# A designed minibinder and the surface it meets on a *Leptospira* protein

The target is the large polyvalent protein associated domain-containing protein from *Leptospira interrogans*.

Target sequence: MIRIISQNLENNLPYLSSIETNKLIRLDLQKAFPGVKFNVRKDKFSDCSVTWKDGPTEQEVNEITNKYQNKKYDAKNEQYNYFSTKISVNGQYQSGIGSIRLGRFFSEEKKEIIWKKLCADRGKEFSEIKFGSSEFLYHNPKNEKYSFQVIFNKLAKEISFVNL

Starting binder: SIADLTESQLQRLADQALDYAMGGSEPNPAGPLVDRLMGQPDSRRIKALLAELRRARDDDEKADEVGEAIIRIFLNFLRRVKAAQ

The two are predicted to dock like this:
Amino acid sequence: MIRIISQNLENNLPYLSSIETNKLIRLDLQKAFPGVKFNVRKDKFSDCSVTWKDGPTEQEVNEITNKYQNKKYDAKNEQYNYFSTKISVNGQYQSGIGSIRLGRFFSEEKKEIIWKKLCADRGKEFSEIKFGSSEFLYHNPKNEKYSFQVIFNKLAKEISFVNL
Amino acid sequence: SIADLTESQLQRLADQALDYAMGGSEPNPAGPLVDRLMGQPDSRRIKALLAELRRARDDDEKADEVGEAIIRIFLNFLRRVKAAQ
């Protein structure tokens, strides 16, 4: 016997499959961030996996994609609840997307720009470290909880390369 | 009961069937139906499409095309099961 978990979904709107919804997400991202190549696809880990190089921050991408998610984390039961639905921006469909996974990576050129900014912000302790060295990877700056690498990654997440 | 499902609910269930067939780890209401369909003698086409989907790593348009074909097969199966109720 098949049990339908999604009884909380709005049954009056036509359902848009996860694959069709991913096509809408891809179009929205192309419009919002022209010149950035996005991969948007379903995989075994997520209904929607969005990856790109450099370009916008994950926060900027999330502002475009978040409206398509229909799965919410249920902290009480420590699991995702499939019964929540968000109506897509087109207003005509139940979204087929539960969760969205974002994956941003950086070119070597952009890593250098971020590193130069970090060194300018933090000064001599950082600028004396060779980017990618064992000290960069595994050592912490003075009075810091995190390694040079982790601090770099935290700054990188905040830097947008849209229109630069 | 499948006899009581709307068309939109069948479409959602067919999409969930693809999740299950791709090896998703979450509980999935389509699982028994997928297992039943994949056990039938003519399931070779679905298995070939699933293999093609796994190979479409960097071709989003091809992955979408193959995934839609799989969903359509599951949906048609569900429609037949509903009509037979």

Both the structures and the binding outcomes described here are computed predictions; none of them has been measured.

## Helix 4 against the target's Ile19, Lys23 and Arg26

Step 1 pairs E26D, in a loop, with E68F, on helix 4. If E26D/E68F goes ahead, the reference is predicted to remain the better binder by a wide margin, so it stays. In the reference, the binder's Glu68 lies against the target's Ile19 and forms a salt bridge with Lys23, despite sitting close to the like-charged Glu20. Glu26 makes only slight contact with Lys71. The model cannot place the variant reliably, so its new contacts are unknown. A likely factor is that phenylalanine has no charge to offer Lys23.

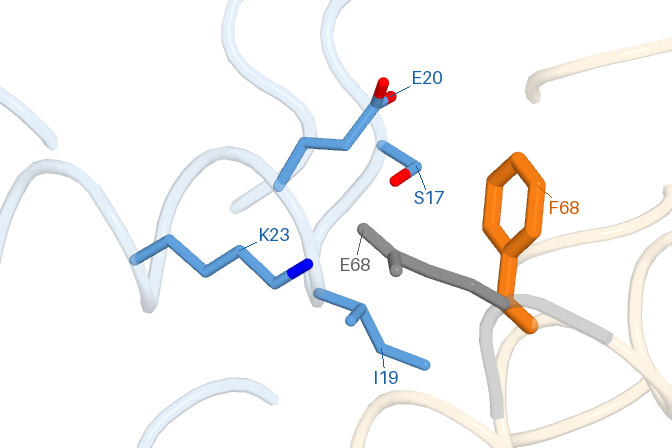
Close-up of E68F, with the old side chain in gray, the new one in orange and the target's Ser17, Ile19, Glu20 and Lys23 in blue. Each close-up shows one of several predicted models, with close polar atoms joined by dashes; the text follows the consensus of the predictions, so the two can differ.

Step 2 tries Q11A on helix 1 with E26P in the loop. Relative to the reference, Q11A/E26P makes the binder an equivalent one by prediction, and the reference is kept. Gln11 rests against the target's Tyr15, and Ala11 still does. Pro26 loses the faint contact with Lys71. The inference is that neither the polar end of Gln11 nor that weak loop contact contributes much here.

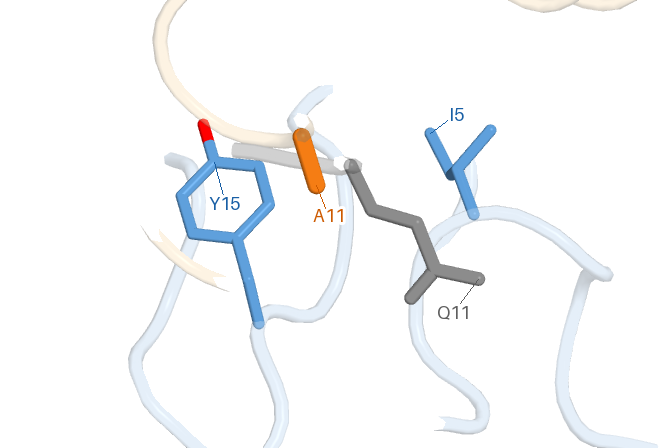
Close-up of Q11A, with the target's Ile5 and Tyr15 drawn.

Step 3 combines L13F on helix 1 with D60A on helix 4. From what the model says, L13F/D60A likely diminishes binding, and neither swap is carried forward. Leu13 has no lasting contact with the target. Asp60 is busy: it forms a salt bridge with the target's Arg26, hydrogen-bonds to Asn39 and to the backbone of Val40, and lies against Asn39. The variant's own contacts cannot be read with confidence, but alanine can supply neither the charge nor the side-chain hydrogen bonds, which probably matters.

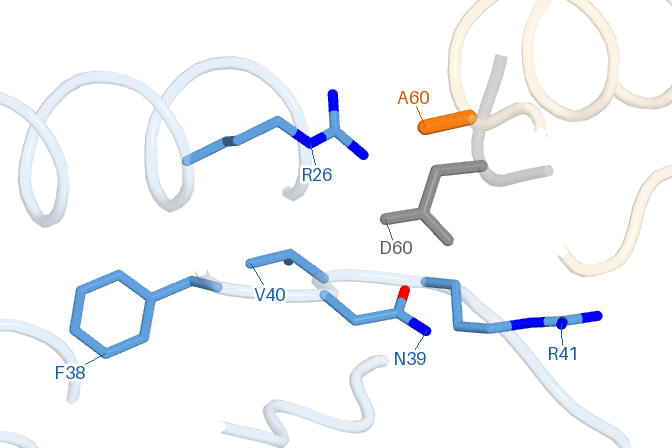
Close-up of D60A, with the target's Arg26, Phe38, Asn39, Val40 and Arg41 drawn.

Step 4 returns to Asp60 with D60I and adds D58E in the loop just before it. On this prediction, D58E/D60I would make binding much weaker, so the reference is unchanged. Asp58 only grazes the target's Arg41, and its replacement keeps the negative charge. Isoleucine at 60 is greasy and uncharged, a poor match for Arg26 and Asn39. That is the likelier source of trouble, though the pair is not separated and the model finds no dependable pose.

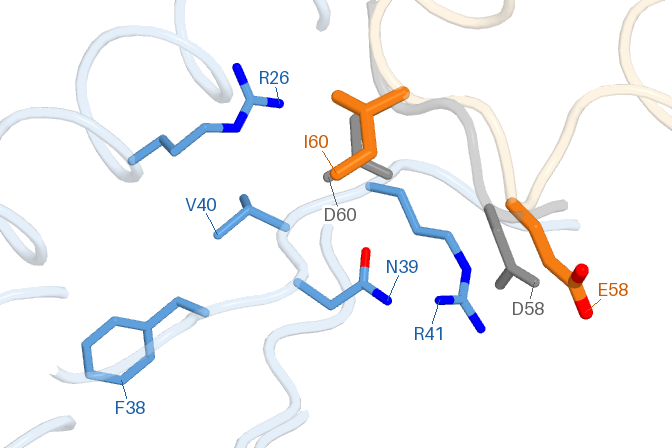
Close-up of D58E and D60I, with the target's Arg26, Phe38, Asn39, Val40 and Arg41 drawn.

## Helix 1 at Tyr15 and the far end of helix 4

Step 5, Q11E on helix 1 with I71A on helix 4, against the target: a large predicted regression from the reference, which therefore stands. Gln11 lies against the target's Tyr15, and Ile71 against Ile19. With no trustworthy placement for the variant, the contacts do not show which swap does the harm. Alanine offers Ile19 a smaller surface, but whether that is the cause remains open.

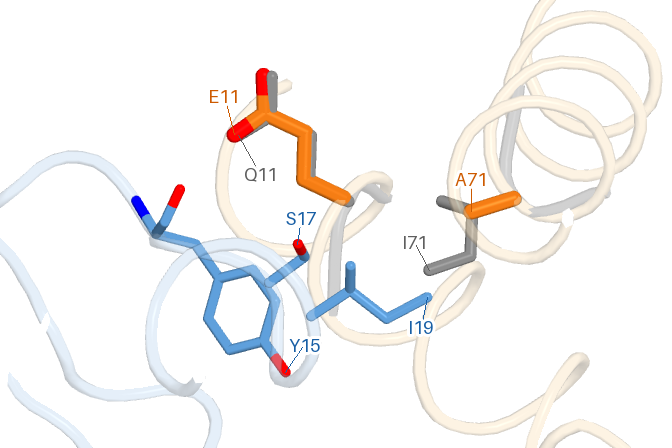
Close-up of Q11E and I71A, laid onto the earlier design's pose, with the target's Tyr15, Ser17 and Ile19 drawn.

Step 6 joins R12G on helix 1 to E68W on helix 4. R12G/E68W is expected to weaken binding severely, and the reference holds. Arg12 lies along the target's Tyr15, a contact that glycine, lacking a side chain, cannot make. Glu68 holds Lys23 by charge, which tryptophan cannot do. Either loss could contribute; the variant's interface is not resolved well enough to divide the blame.

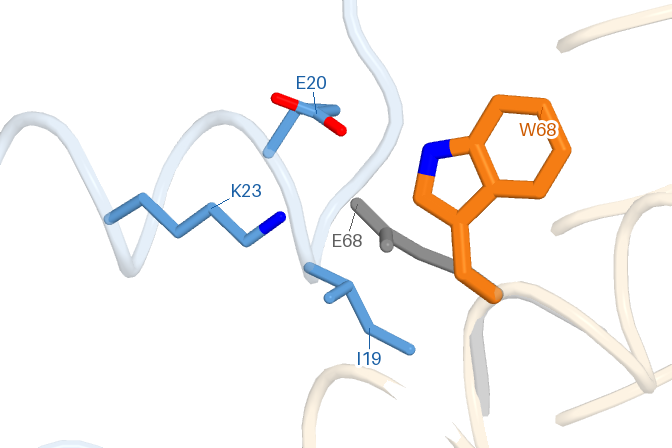
Close-up of E68W, laid onto the earlier design's pose, with the target's Ile19, Glu20 and Lys23 drawn.

Step 7 takes R57M, in the loop before helix 4, together with E68D. If R57M/E68D goes ahead, the reference is predicted to remain the better binder, and it is retained. The contacts hardly explain this. Residue 57 keeps its backbone hydrogen bond to the target's Arg41, and Asp68 keeps the contact with Ile19, the salt bridge with Lys23 and the awkward closeness to Glu20. Aspartate's shorter side chain may hold these less well, but that is only a possibility.

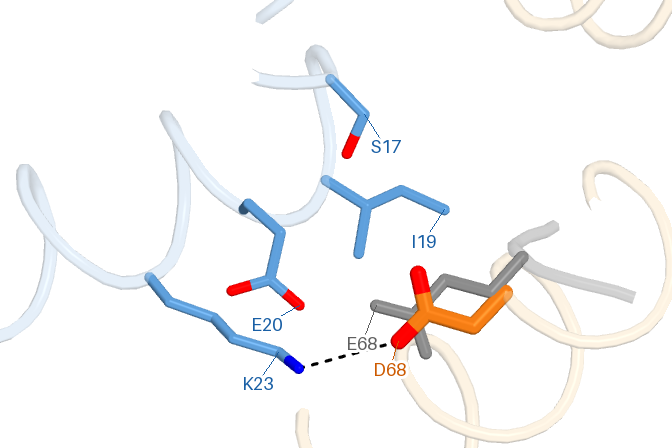
Close-up of E68D, with the target's Ser17, Ile19, Glu20 and Lys23 drawn.

Step 8 sets M22Q, on helix 1, beside I71K, on helix 4. Relative to the reference, M22Q/I71K makes the binder a much poorer one by prediction, so neither swap is kept. Met22 lies over the target's Lys42 and Asp43, while Ile71 meets Ile19. No reliable pose emerges for the variant. One plausible reason is charge: Lys71 adds a positive group to a binder face that meets Lys23 and Arg26.

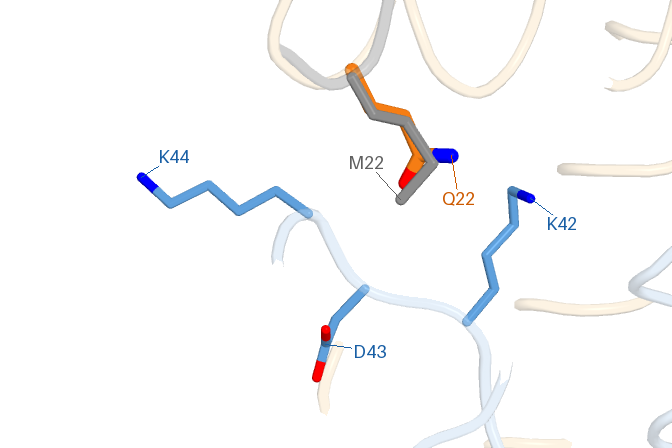
Close-up of M22Q, laid onto the earlier design's pose, with the target's Lys42, Asp43 and Lys44 drawn.

Step 9 changes two neighbors on helix 1, R12T and L13M. From what the model says, R12T/L13M likely diminishes binding, and by a large amount; the reference remains. Leu13 has no steady partner on the target, whereas Arg12 covers Tyr15. Threonine is much shorter than arginine and probably covers that ring less well, though the variant's contacts are too uncertain to confirm it.

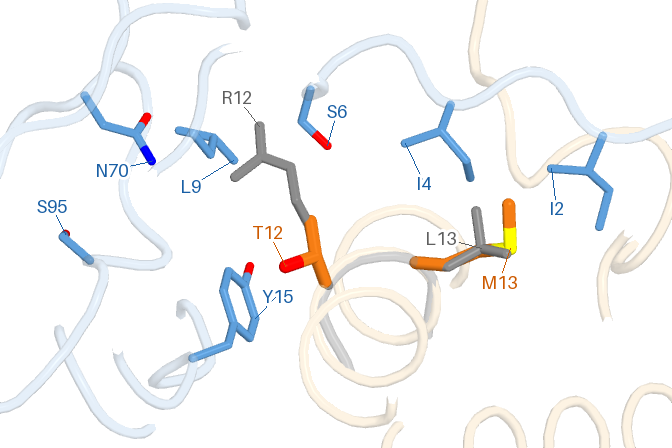
Close-up of R12T and L13M, laid onto the earlier design's pose, with the target's Ile2, Ile4, Ser6, Leu9, Tyr15, Asn70 and Ser95 drawn.

## Position 71 and the polar contacts around it

Step 10 pairs T6S, in the loop before helix 1, with I71E on helix 4. On this prediction, T6S/I71E would make binding stronger, and both swaps enter the reference. The contacts alone would not suggest it. Ser6 gains only a passing touch on the target's Asn11, and Glu71 trades the Ile71 contact with Ile19 for light ones with Ser17, Ser18 and Ile19. An acid may suit the positive charge of nearby Lys23, although no salt bridge is seen.

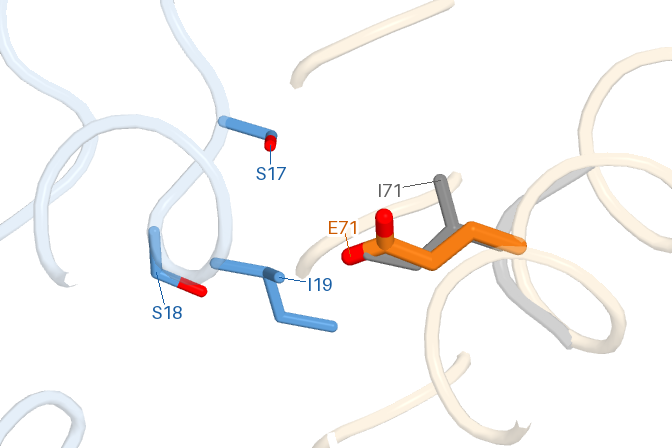
Close-up of I71E, with the target's Ser17, Ser18 and Ile19 drawn.

Step 11, S8D on helix 1 with E71R on helix 4, against the target: a large predicted regression from the reference, which is left as it was. Ser8 hydrogen-bonds through its side chain to the backbone of the target's Leu13. Glu71 has only light contacts, but arginine reverses its charge. That reversal may be unwelcome near Lys23, though S8D could share the cost, and the variant has no dependable pose.

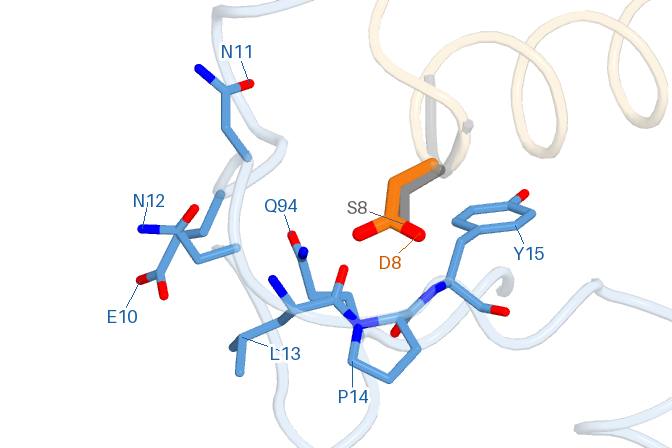
Close-up of S8D, laid onto the earlier design's pose, with the target's Glu10, Asn11, Asn12, Leu13, Pro14, Tyr15 and Gln94 drawn.

Step 12 puts S1A, at the start of the chain, with D64N on helix 4. S1A/D64N is expected to weaken binding greatly, and the reference does not move. Ser1 has only slight contact with the target's Ile2. Asp64 lies against Ile19 and Lys23 and forms a salt bridge with Arg26. Asparagine is nearly the same size but uncharged, so the lost salt bridge is a likely contributor, even without a clear view of the new interface.

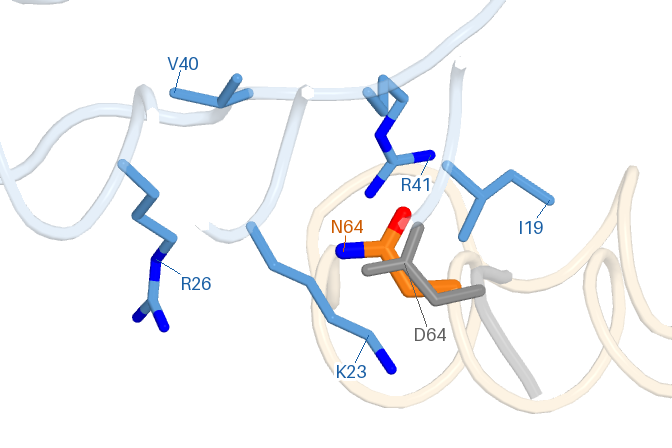
Close-up of D64N, with the target's Ile19, Lys23, Arg26, Val40 and Arg41 drawn.

Step 13 makes R12L and D15H, both on helix 1. If R12L/D15H goes ahead, the reference is predicted to remain the better binder by far, so it is kept. Arg12 now touches the target's Leu9 as well as Tyr15. Asp15 hydrogen-bonds to Tyr15 and to Ser18, including Ser18's backbone, and forms a salt bridge with Lys42. Histidine cannot replace that negative charge, a probable part of the loss, but the variant's pose is unclear and the swaps are not isolated.

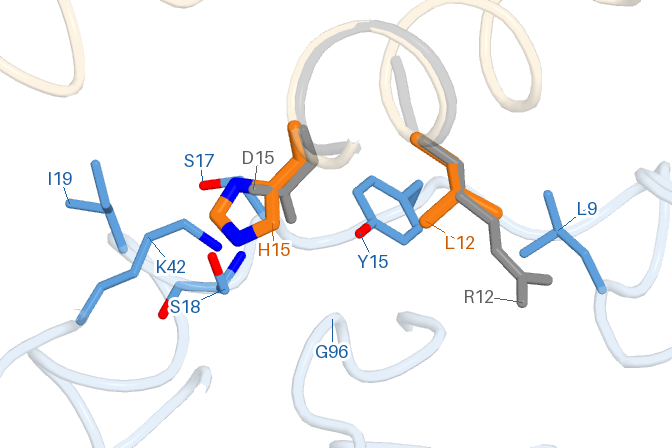
Close-up of R12L and D15H, laid onto the earlier design's pose, with the target's Leu9, Tyr15, Ser17, Ser18, Ile19, Lys42 and Gly96 drawn.

## The loop at Arg41 and the lysines beside helix 1

Step 14 joins Q11V on helix 1 to R57E in the loop before helix 4. Relative to the reference, Q11V/R57E makes the binder a poorer one by prediction, and neither swap is adopted. Val11 still rests on the target's Tyr15, and residue 57 keeps its backbone hydrogen bond to Arg41. Elsewhere, Ser8 loses its bond to the Leu13 backbone, Arg12 its contact with Leu9, and Asp60 its contact with Arg41. Asp15 gains Ser17, and Asp60 gains a salt bridge with Arg26. The losses on helix 1 may outweigh those gains.

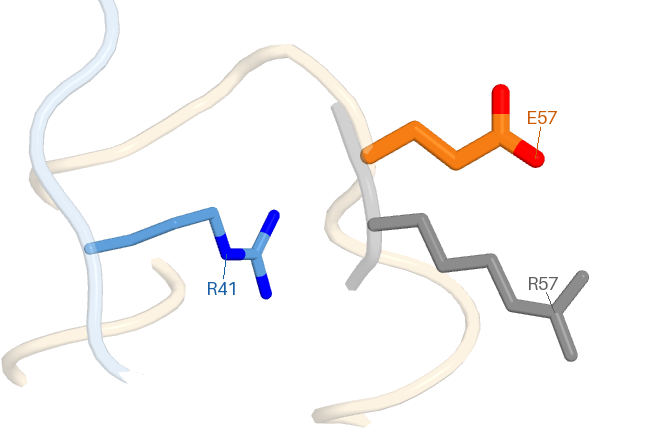
Close-up of R57E, with the target's Arg41 drawn.

Step 15 sets D19S, on helix 1, beside R57E. From what the model says, D19S/R57E likely enhances binding, and both swaps join the reference. Asp19 has a salt bridge with the target's Lys42 but sits near the like-charged Asp47; Ser19 keeps a hydrogen bond to Lys42 without that repulsion, a plausible benefit. Residue 57 holds its backbone bond to Arg41. Met22 also reaches Lys44, and salt bridges appear from Glu26 to Lys71 and from Asp60 to Arg26, while Asp60 leaves Arg41.

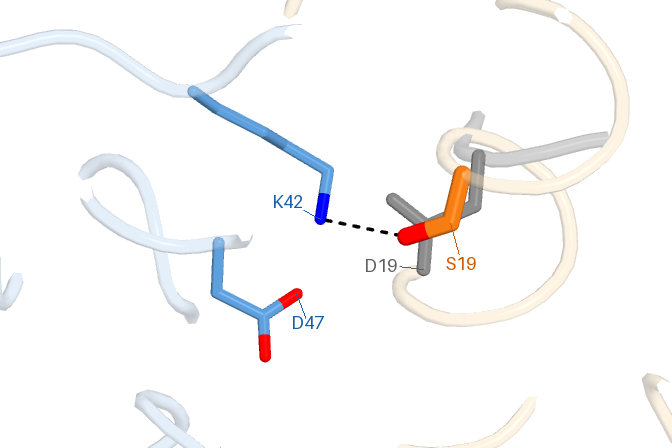
Close-up of D19S, with the target's Lys42 and Asp47 drawn.

Step 16 tries E57H and D58P, adjacent in the loop. On this prediction, E57H/D58P would make binding much weaker, so the reference stays. Residue 57 bonds to the target's Arg41 through its backbone, and Asp58 lightly touches Asn39 and Arg41. Proline is rigid and may disturb the loop that presents this bond, but no reliable pose is available to check.

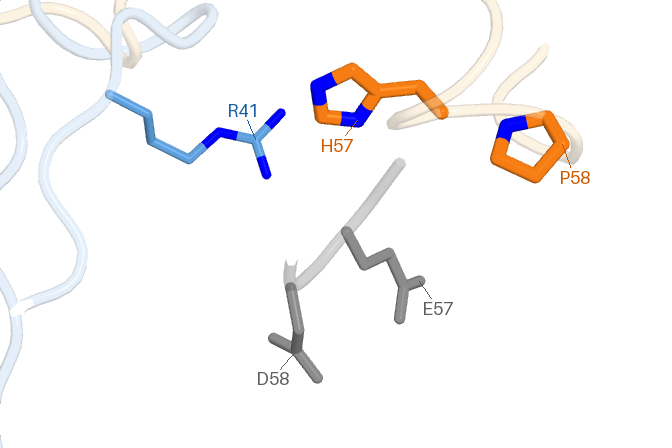
Close-up of E57H and D58P, laid onto the earlier design's pose, with the target's Arg41 drawn.

Step 17, P27L with A56R, both in loops, against the target: a predicted regression from the reference, which is retained. Leu27, like Pro27, finds no steady partner. Arg56 gains a backbone hydrogen bond to the target's Arg41, and Arg12 gains one to Gln94. Against that, Glu26 loses its salt bridge with Lys71, and Asp60 loses both its salt bridge with Arg26 and its bond to Asn39. Losing these charge pairs probably costs more than the new bonds return.

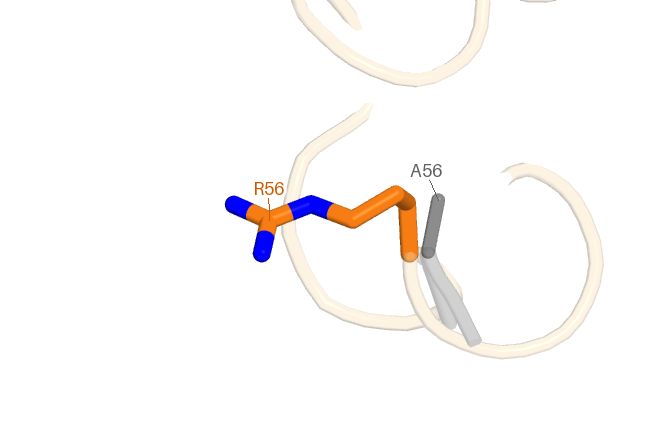
Close-up of A56R, where no target residue is close enough to be drawn.

Step 18 combines Q40D, in a loop away from the target, with D60E on helix 4. Q40D/D60E is expected to leave binding as is, and the reference is unchanged. Glu60 gives up the hydrogen bond to the target's Asn39 but keeps the salt bridge with Arg26 and the bond to Val40's backbone, and it lies against all three residues. Keeping the acid probably preserves most of what matters.

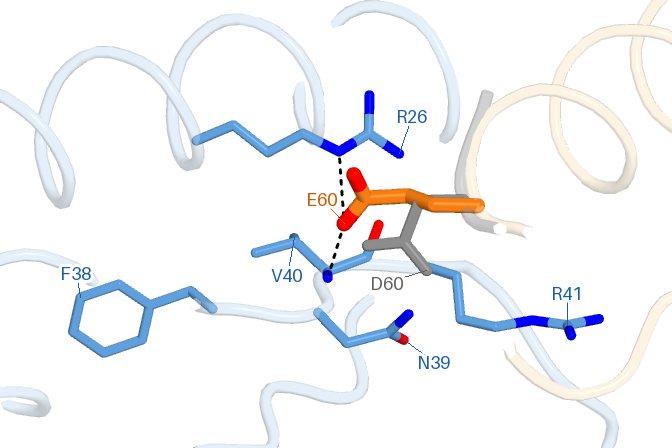
Close-up of D60E, with the target's Arg26, Phe38, Asn39, Val40 and Arg41 drawn.

The best design overall is therefore the reference from step 15, carrying T6S, D19S, R57E and I71E. It is predicted to bind far better than the starting binder.

Final binder: SIADLSESQLQRLADQALSYAMGGSEPNPAGPLVDRLMGQPDSRRIKALLAELRRAEDDDEKADEVGEAIERIFLNFLRRVKAAQ

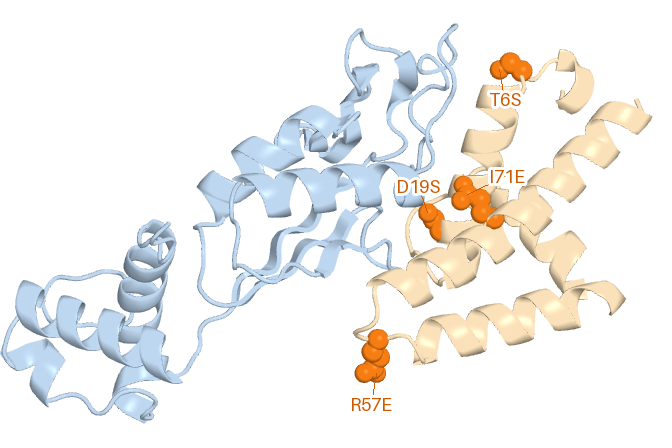
The whole final complex, with the target in pale blue, the binder in pale orange and the side chains that differ from the start as orange spheres.

## What this target wants from a binder

The predictions favor an acidic helix 4 facing the target's Lys23 and Arg26. Position 60 wants an acid: glutamate appears to serve as well as aspartate, while alanine and isoleucine occur only in weaker pairs. Aspartate at 64 and glutamate at 68 are best kept, since every replacement tried there came in a weaker pair. At 71, glutamate belongs to an improved pair, and alanine, lysine and arginine to weaker ones. Added positive charge on this face looks unwise.

On helix 1, the predictions favor Arg12 over Tyr15, Asp15 for Ser18 and Lys42, Ser8 for the Leu13 backbone, and Met22 over the lysines. Position 11 seems to tolerate alanine; valine and glutamate appear only in weaker pairs. At 19, a small polar serine looks better placed than an acid near Asp47.

In the loop, what recurs is the backbone hydrogen bond from residue 57 to Arg41. Glutamate at 57 appears in one improved pair and one weaker pair, so its own value is unsettled. Proline at 58 is best avoided, and Glu26 is worth keeping for Lys71, though its contribution is less certain. Because every step changed two residues at once, these preferences are inferences to test one swap at a time.